Recognition of an archaeal nucleotidyl transferase domain by a minibinder

A phenylalanine on one of the target's helices, with two arginines as close neighbours, is the landmark of this site. The target is a polymerase nucleotidyl transferase domain-containing protein from a Candidatus Pacearchaeota archaeon, and the binder has 64 residues. Nothing here is measured in a laboratory: every structure and every effect comes from computation.

Target sequence: MANPRYLTREGEPTVELLQKLARAKEVYFGNLDGFCAKWFVEKDLLSNIHQVHLVGSHSSISDWHNDTSDIDFCLVNPNSLPQDLFRYKRDILNPILCPQDQEKRRWIDLYFVRELYQILPRGIDLTSYWNNI

Starting binder: MIKEVETISRNIFKLTFDDGTIVYDELDLDLFSDEEYQEYLEFYKKMIRKLNGGPNAPVNFIFQ

A model of the two together, with the target as the first chain:
């Protein structure tokens, strides 16, 4: 059974899930210019997000309903370099979205793949919501 | 679901799915220090488990 905090019975995202998605987007793009300027990374390598999927324990309609775990989003960026994204996540995104002084249920964890075939059918496609918020 | 992930080389990860499908994830990891590479491997394991639906999804990691 899906966690009703994040998914409706029909499998649609709730307001709370969409607020976390909006927060993720705001933090991701809001810190991008500073990171790219400091580390001499071309911004286009990190800015072109083609798809966003809900993954992890909250992405199952039938199997998971854990209120204590973080929210996991996977961003699909075919132009990305793993080193740039890993360093961006480790040094900039995690301290803001996954602060060690807060409970995991408040965390927003971001993952990155270059191609959709790496995302299993269990993930929930949130791309249309990401694009419109 | 992803059943197994094996490092073929520093830059190539072989992903085997339950249905026998094989995908190679080619990564540009040569610019990582050895320490960063090990951190990335742990991140990669966590990422794969999340893609399978959670931390308890059984995946066999063969990292060399």
């Amino acid at each position: 059974m899906a966690n009703p905090r994040y998914l409706t019975r029909e499998g649609e995202p709730t307001v709370e899930l969409l607020q976390k998605l909006a927060r993720a987007k705001e933090v991701y793009f809001g810190n991008l210019d500073g990171f790219c300027a400091k580390w001499f990374v071309e911004k286009d390598l990190l800015s072109n997000i083609h798809q966003v999927h809900l993954v992890g324990s909250h992405s199952s309609i039938s199997d998971w309903h854990n209120d204590t775990s973080d929210i996991d989003f996977c961003l699909v960026n075919p132009n990305s370099l793993p080193q740039d994204l890993f360093r961006y996540k480790r040094d900039i995104l995690n301290p803001i979205l996954c602060p060690q002084d807060q409970e995991k249920r408040r965390w927003i964890d971001l993952y990155f793949v270059r191609e959709l075939y790496q995302i299993l059918p269990r993930g929930i496609d949130l791309t249309s919501y990401w694009n419109n918020i | 679901m992803i059943k197994e992930v094996e490092t073929i080389s520093r830059n190539i990860f072989k992903l085997t799915f339950d249905d026998g499908t094989i995908v190679y994830d080619e990564l540009d990891l040569d610019l990582f220090s050895d320490e960063e590479y090990q951190e990335y491997l742990e991140f990669y394991k966590k990422m794969i488990r999340k893609l399978n639906g959670g931390p308890n999804a059984p995946v066999n990691f063969i990292f060399q």

The phenylalanine is target F86, and the arginines are R87 and R90. Nearby strands of the target carry Y111 and the acidic D72 and D109. The binder lays a helix across these features, while a loop meets target P82 and Q83. Each mutant is built on, and compared with, the template, meaning the best design so far. All substitutions are in the binder.

1. K50R/G53K. Helix residue K50 lies against target G56 and Y111, bonds to the G56 backbone and forms salt bridges with D70 and D72; loop residue G53 only grazes the target. If these substitutions were made, binding would probably be severely compromised. The binder adopts a different pose, with R50 just brushing target Q100 and K53 finding no lasting partner. Arginine keeps the charge, but its broad tip may fit the lysine's place poorly; losing the flexible glycine could also contribute.

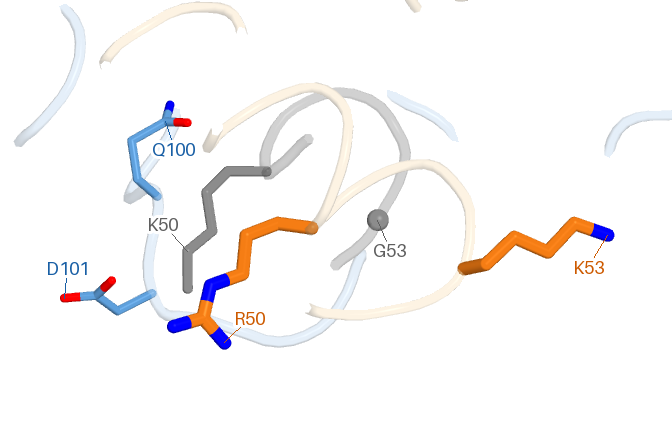
K50R/G53K near target Q100 and D101, with the old binder laid onto the new pose, old side chains in gray, new ones in orange and target residues in blue. In every panel, a dashed line is a polar contact in that particular model; the description keeps to bonds found in a majority of the models.

2. F32L/F43Y. Loop residue F32 touches target Q83 and F86, and helix residue F43 nestles among target F86, K89 and Y111. The change is predicted to help binding, and this mutant becomes the template. L32 retains only Q83, whereas Y43 keeps the ring's contacts and adds a hydrogen bond to the backbone of target F112. A hydroxyl that finds a partner without disturbing the packing is a plausible source of the gain, although neither substitution is tested alone.

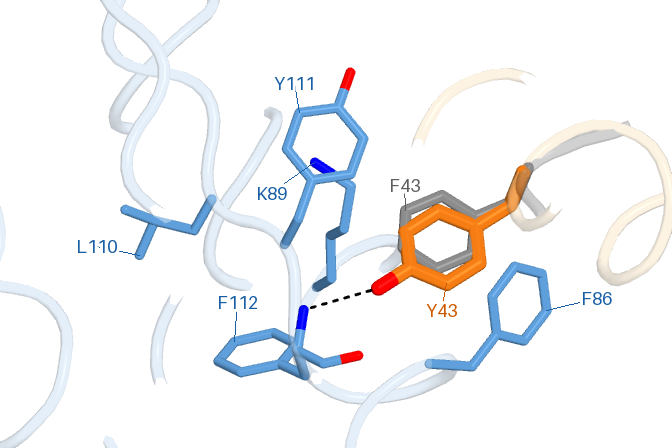
F43Y among target F86, K89, L110, Y111 and F112.

3. L15K/K46Y. Strand residue L15 has no regular contact with the target, and helix residue K46 rests on target Y111. In this mutant, the association is expected to be far weaker than in the template. No reliable arrangement of the complex emerges, so contacts cannot explain the result. A charge at 15 might disturb the binder's own core, or a ring at 46 might suit the acidic surroundings poorly.

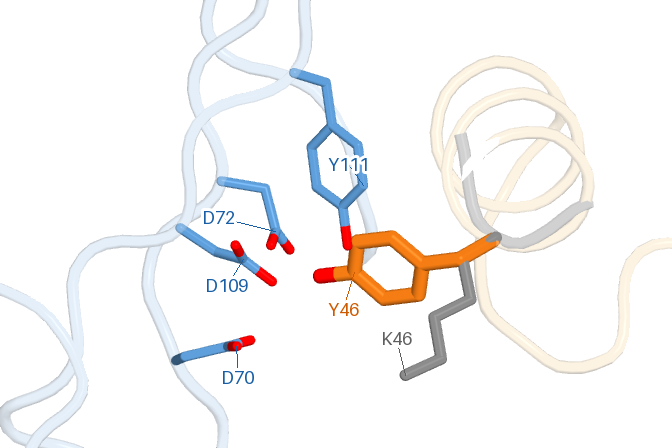
K46Y near target D70, D72, D109 and Y111, with the mutant laid onto the earlier design's pose.

4. F17L/Y40Q. Strand residue F17 touches target Q118, while helix residue Y40 spans target P82 and F86. Set against the template, the mutant is computed to be much worse. L17 only skims target I119, and Q40 reaches F86 but not P82; binder Y43 also loses F86. Aromatic faces stack well against proline, and a flexible, polar glutamine is probably a poor replacement for that surface.

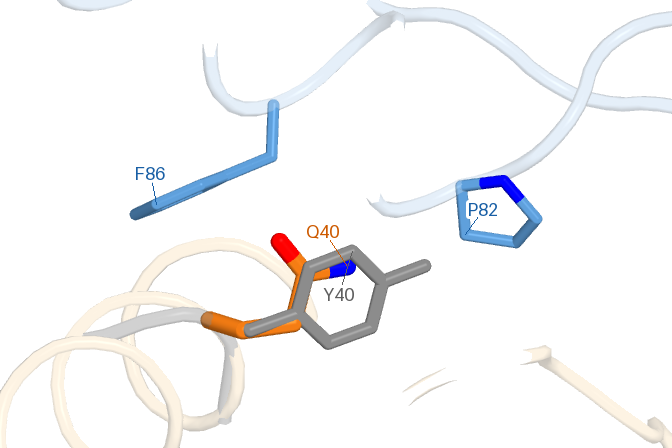
Y40Q beside target P82 and F86.

5. F17V/L31T. F17 again starts against target Q118. Loop residue L31 leans on target Q83, and its backbone hydrogen-bonds to Q83 and R87. In a word, the prediction is better, and this mutant is the new template. V17 meets target I119, and T31 adds side-chain hydrogen bonds to Q83 and R87 while keeping the backbone ones. Binder D28 also gains a backbone bond with Q83. A small hydroxyl side chain seems well matched to this polar patch, though the two substitutions share the credit.

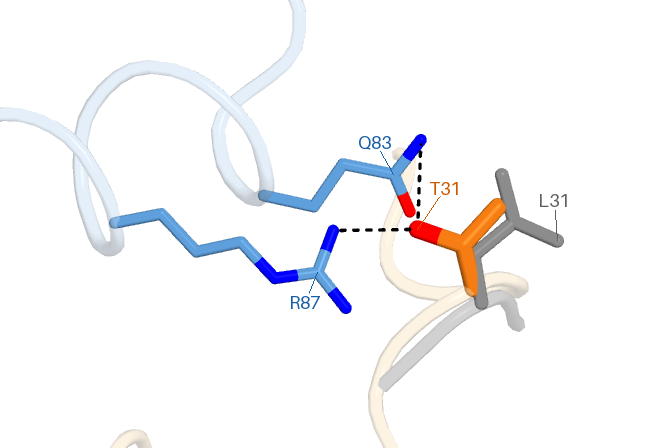
L31T beside target Q83 and R87.

6. V17F/L51F. V17 contacts target I119, and L51, near the end of the binder helix, contacts target C74 and L120. If both became phenylalanine, binding would probably be little changed, so the template stands. F17 touches target Q118 and I119, and F51 spreads over V55, C74, V113 and I119. This largely nonpolar region appears to accept bigger side chains without rewarding them. The harmless return of F17 also hints that T31 matters more in the preceding gain.

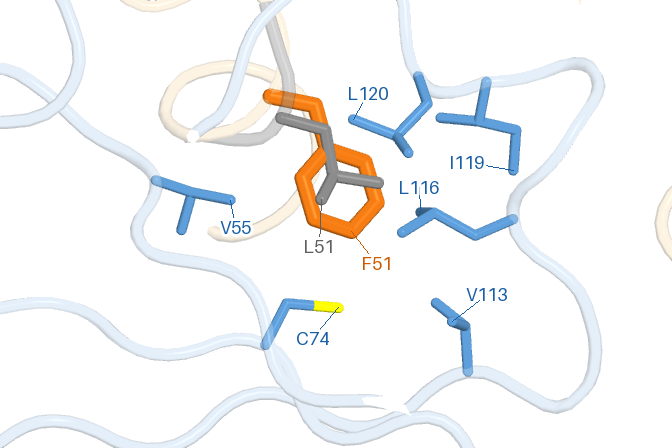
L51F among target V55, C74, V113, L116, I119 and L120.

7. L15T/Y40E. L15 makes only glancing contact with target L116, and Y40 covers target P82 and F86. The change is predicted to hurt binding badly. T15 has no lasting contact. E40 keeps F86 and forms a salt bridge with target K89, but P82 is lost, as are contacts made by binder loop residues D28 and L29. The new ion pair seemingly cannot repay the loss of the ring, although T15 may also unsettle the fold.

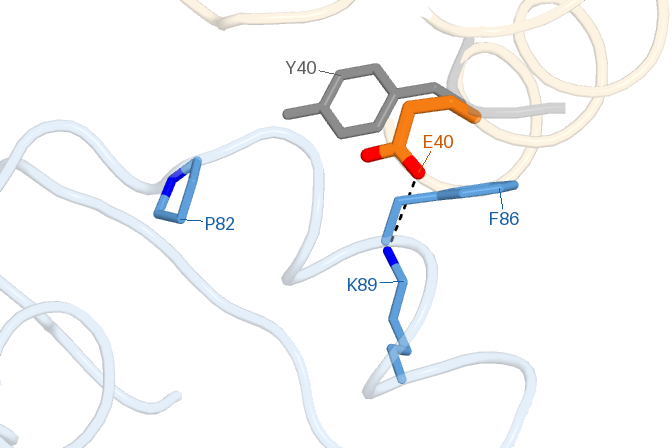
Y40E near target P82, F86 and K89.

8. D28G/L51F. Loop residue D28 lies against target L81 and shares a backbone hydrogen bond with Q83; L51 touches target C74 and L120. In this mutant, the modelled association is about as strong as in the template, which is retained. G28 gives up L81 but preserves the bond, which needs no side chain. F51 adds target V55 and V113, again with no net benefit. Position 28 probably contributes mainly through its backbone.

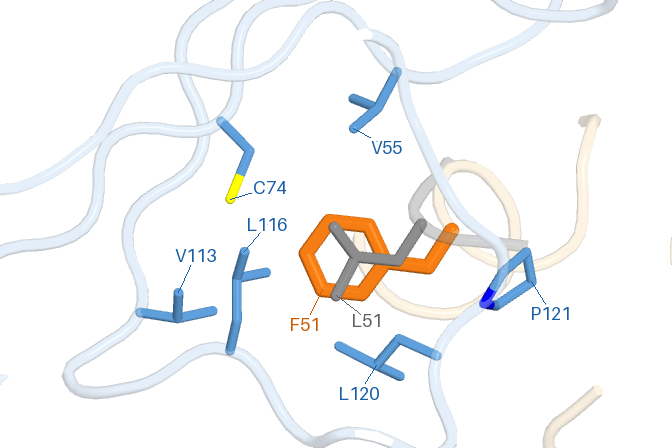
L51F surrounded by target V55, C74, V113, L116, L120 and P121.

9. T31E/K46R. T31 bonds to target Q83 and R87 through both backbone and side chain. In the present template, K46 rests on target Y111 and pairs with D109. Mutant and template are computed to be roughly equivalent, and neither substitution is kept. E31 holds only the backbone bonds and its packing against Q83, while R46 loses the salt bridge and hardly reaches Y111. The contacts do not explain this tolerance, which cautions against treating the threonine's bonds or the D109 pairing as essential.

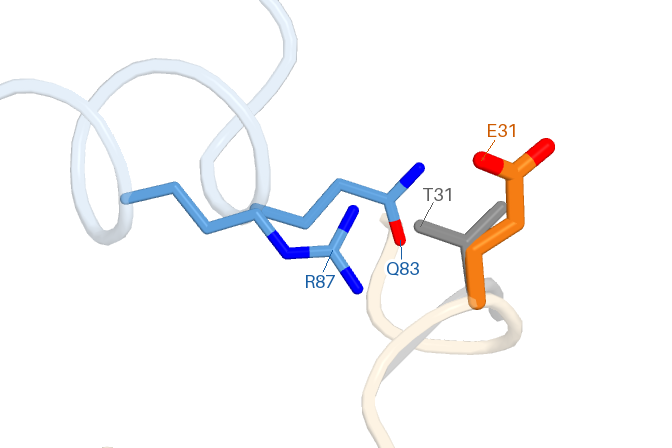
T31E beside target Q83 and R87.

10. I2G/K46F. I2, near the binder's amino terminus, touches target I119, and K46 engages target D109 and Y111. The predicted verdict is far worse. G2 leaves the interface, F46 keeps only Y111, and the binder shifts, losing the backbone bonds from its E26 to target R114 and from its D28 to Q83. Since arginine is tolerated at 46 without the salt bridge, the trouble may be an uncharged ring near acidic residues, or the missing isoleucine.

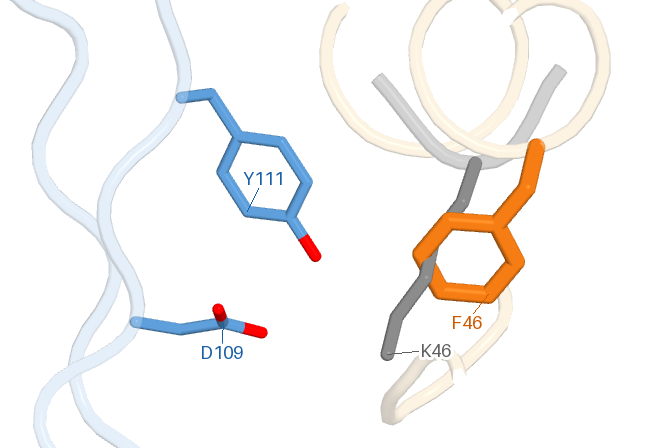
K46F near target D109 and Y111.

11. Y43L/K50F. Y43 sits among target F86, K89 and Y111 and bonds to the F112 backbone; K50 pairs with target D70 and D72. If these substitutions were made, binding would probably be greatly impaired. L43 touches only K89. F50 still lies against target G56, D72 and Y111, but the salt bridges and the backbone bond to G56 are gone. Both positions lose specific polar interactions, and either could account for the decline.

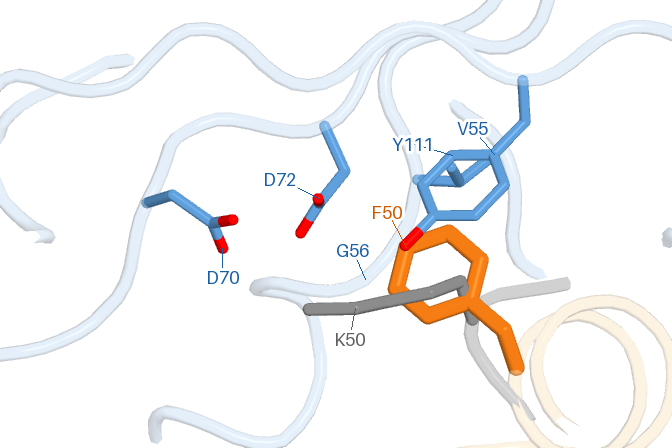
K50F among target V55, G56, D70, D72 and Y111.

12. E39T/L51F. Helix residue E39 lies along target F86 and forms a salt bridge with R90, while L51 contacts target C74 and L120. The change is predicted to hurt binding. T39 keeps F86 but loses R90, F51 again adds V55 and V113, and binder D28 and L29 lose contacts with the target. Because F51 appears in two neutral mutants, the lost salt bridge is the likelier cause.

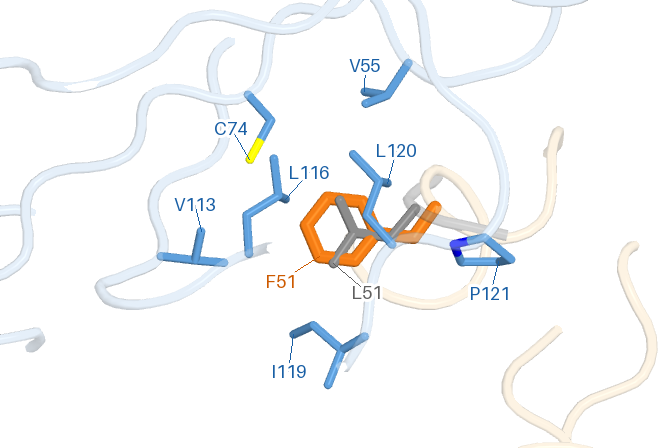
L51F with target V55, C74, V113, L116, I119, L120 and P121.

13. Y43I/G53Q. Y43 joins target F86, K89, Y111 and the F112 backbone, whereas G53 merely brushes target G56, S57 and R122. In this mutant, the association is expected to be much weaker than in the template. I43 retains only F86. Q53 gains contact with G56 and a hydrogen bond to the S57 backbone, which does not rescue the design. Like leucine, isoleucine seems too short to bridge the surfaces that an aromatic ring reaches, though replacing the glycine may carry its own cost.

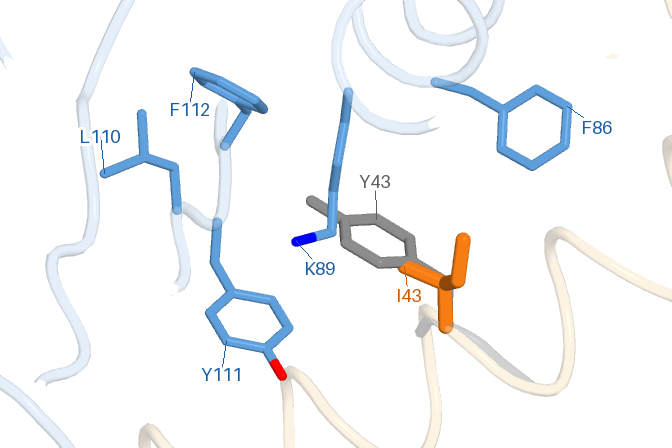
Y43I among target F86, K89, L110, Y111 and F112.

14. E39A/N52K. E39 engages target F86 and R90, and N52 lightly touches target P121 and R122. Compared with the template, the mutant is computed to be worse. A39 scarcely reaches F86 and cannot pair with R90, while K52 stays marginal beside R122. Lysine near arginine may be unhelpful, but the agreement with E39T points to the loss of the glutamate.

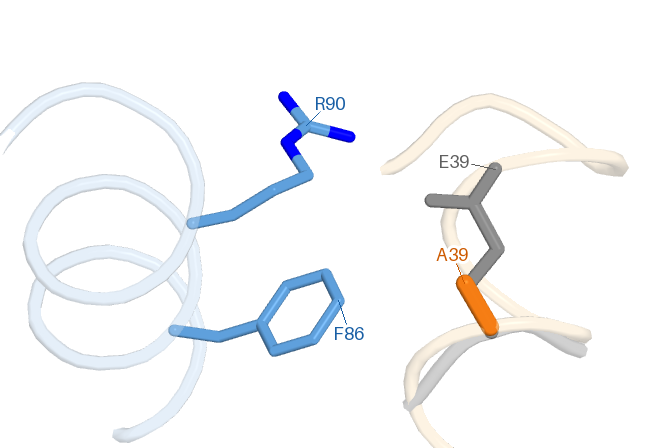
E39A beside target F86 and R90.

15. L32W/K50I. L32 touches target Q83, and K50 holds target G56, D70, D72 and Y111. Put briefly, the prediction is worse. W32 extends to target F86. I50 preserves the backbone bond to G56 and contacts V55, D72 and Y111, but forms no salt bridge. Leaving two aspartates without their positive partner is a likely penalty, and the bulky tryptophan may explain why the binder's nearby loop loses its hold on target L81 and P82.

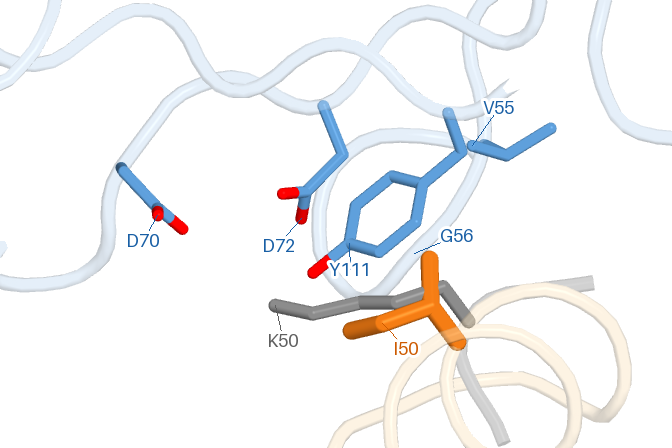
K50I among target V55, G56, D70, D72 and Y111.

16. E26L/Y40R. Strand residue E26 bonds through its backbone to target R114, and Y40 lies over target P82 and F86. If these substitutions were made, binding would probably suffer greatly. L26 preserves the backbone bond. R40 touches F86 but not P82, and binder D28 and L29 again lose contacts. Glutamine, glutamate and arginine all give up P82 despite their different charges, which suggests that the missing ring is the common fault.

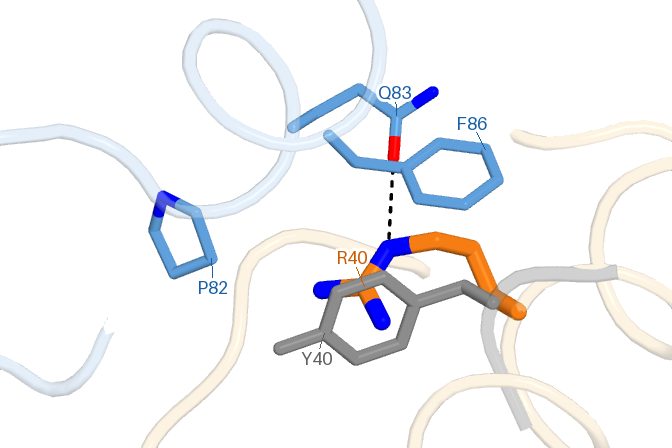
Y40R near target P82, Q83 and F86.

The best design overall is the template from mutant 5, which carries F17V/L31T/F32L/F43Y. It is predicted to bind far better than the starting binder, and its interface is modelled with confidence.

Final binder: MIKEVETISRNIFKLTVDDGTIVYDELDLDTLSDEEYQEYLEYYKKMIRKLNGGPNAPVNFIFQ

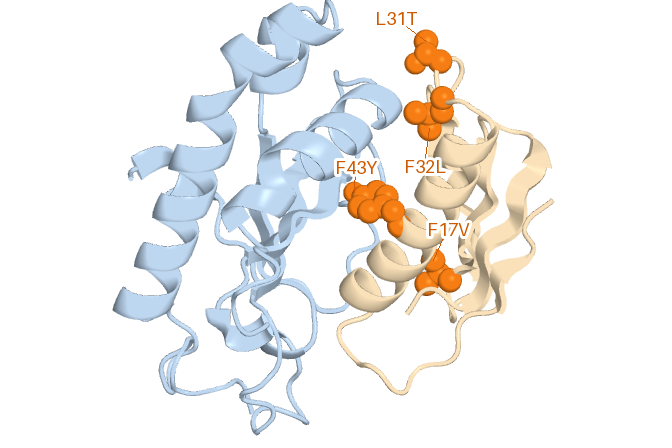
The final complex, with the target in pale blue, the binder in pale orange and side chains that differ from the start as orange spheres.

The predictions favor an interface carried by binder positions 39, 40, 43 and 50, though all the evidence comes from paired substitutions. Position 40 wants an aromatic ring across target P82 and F86. Position 43 wants another, preferably a tyrosine that can bond to the F112 backbone. Glutamate suits 39, opposite target R90, and lysine suits 50, opposite D70 and D72. In support, the binder loop should keep its backbone bonds to target Q83 and R87, with threonine or glutamate at 31, and position 46 does best with a positive side chain. Positions 17 and 51 accept hydrophobic residues of different sizes, and 28 tolerates glycine. The predictions disfavor flexible polar residues at 40, aliphatic ones at 43, short uncharged ones at 39, rings at 46 and every replacement tried for the lysine at 50.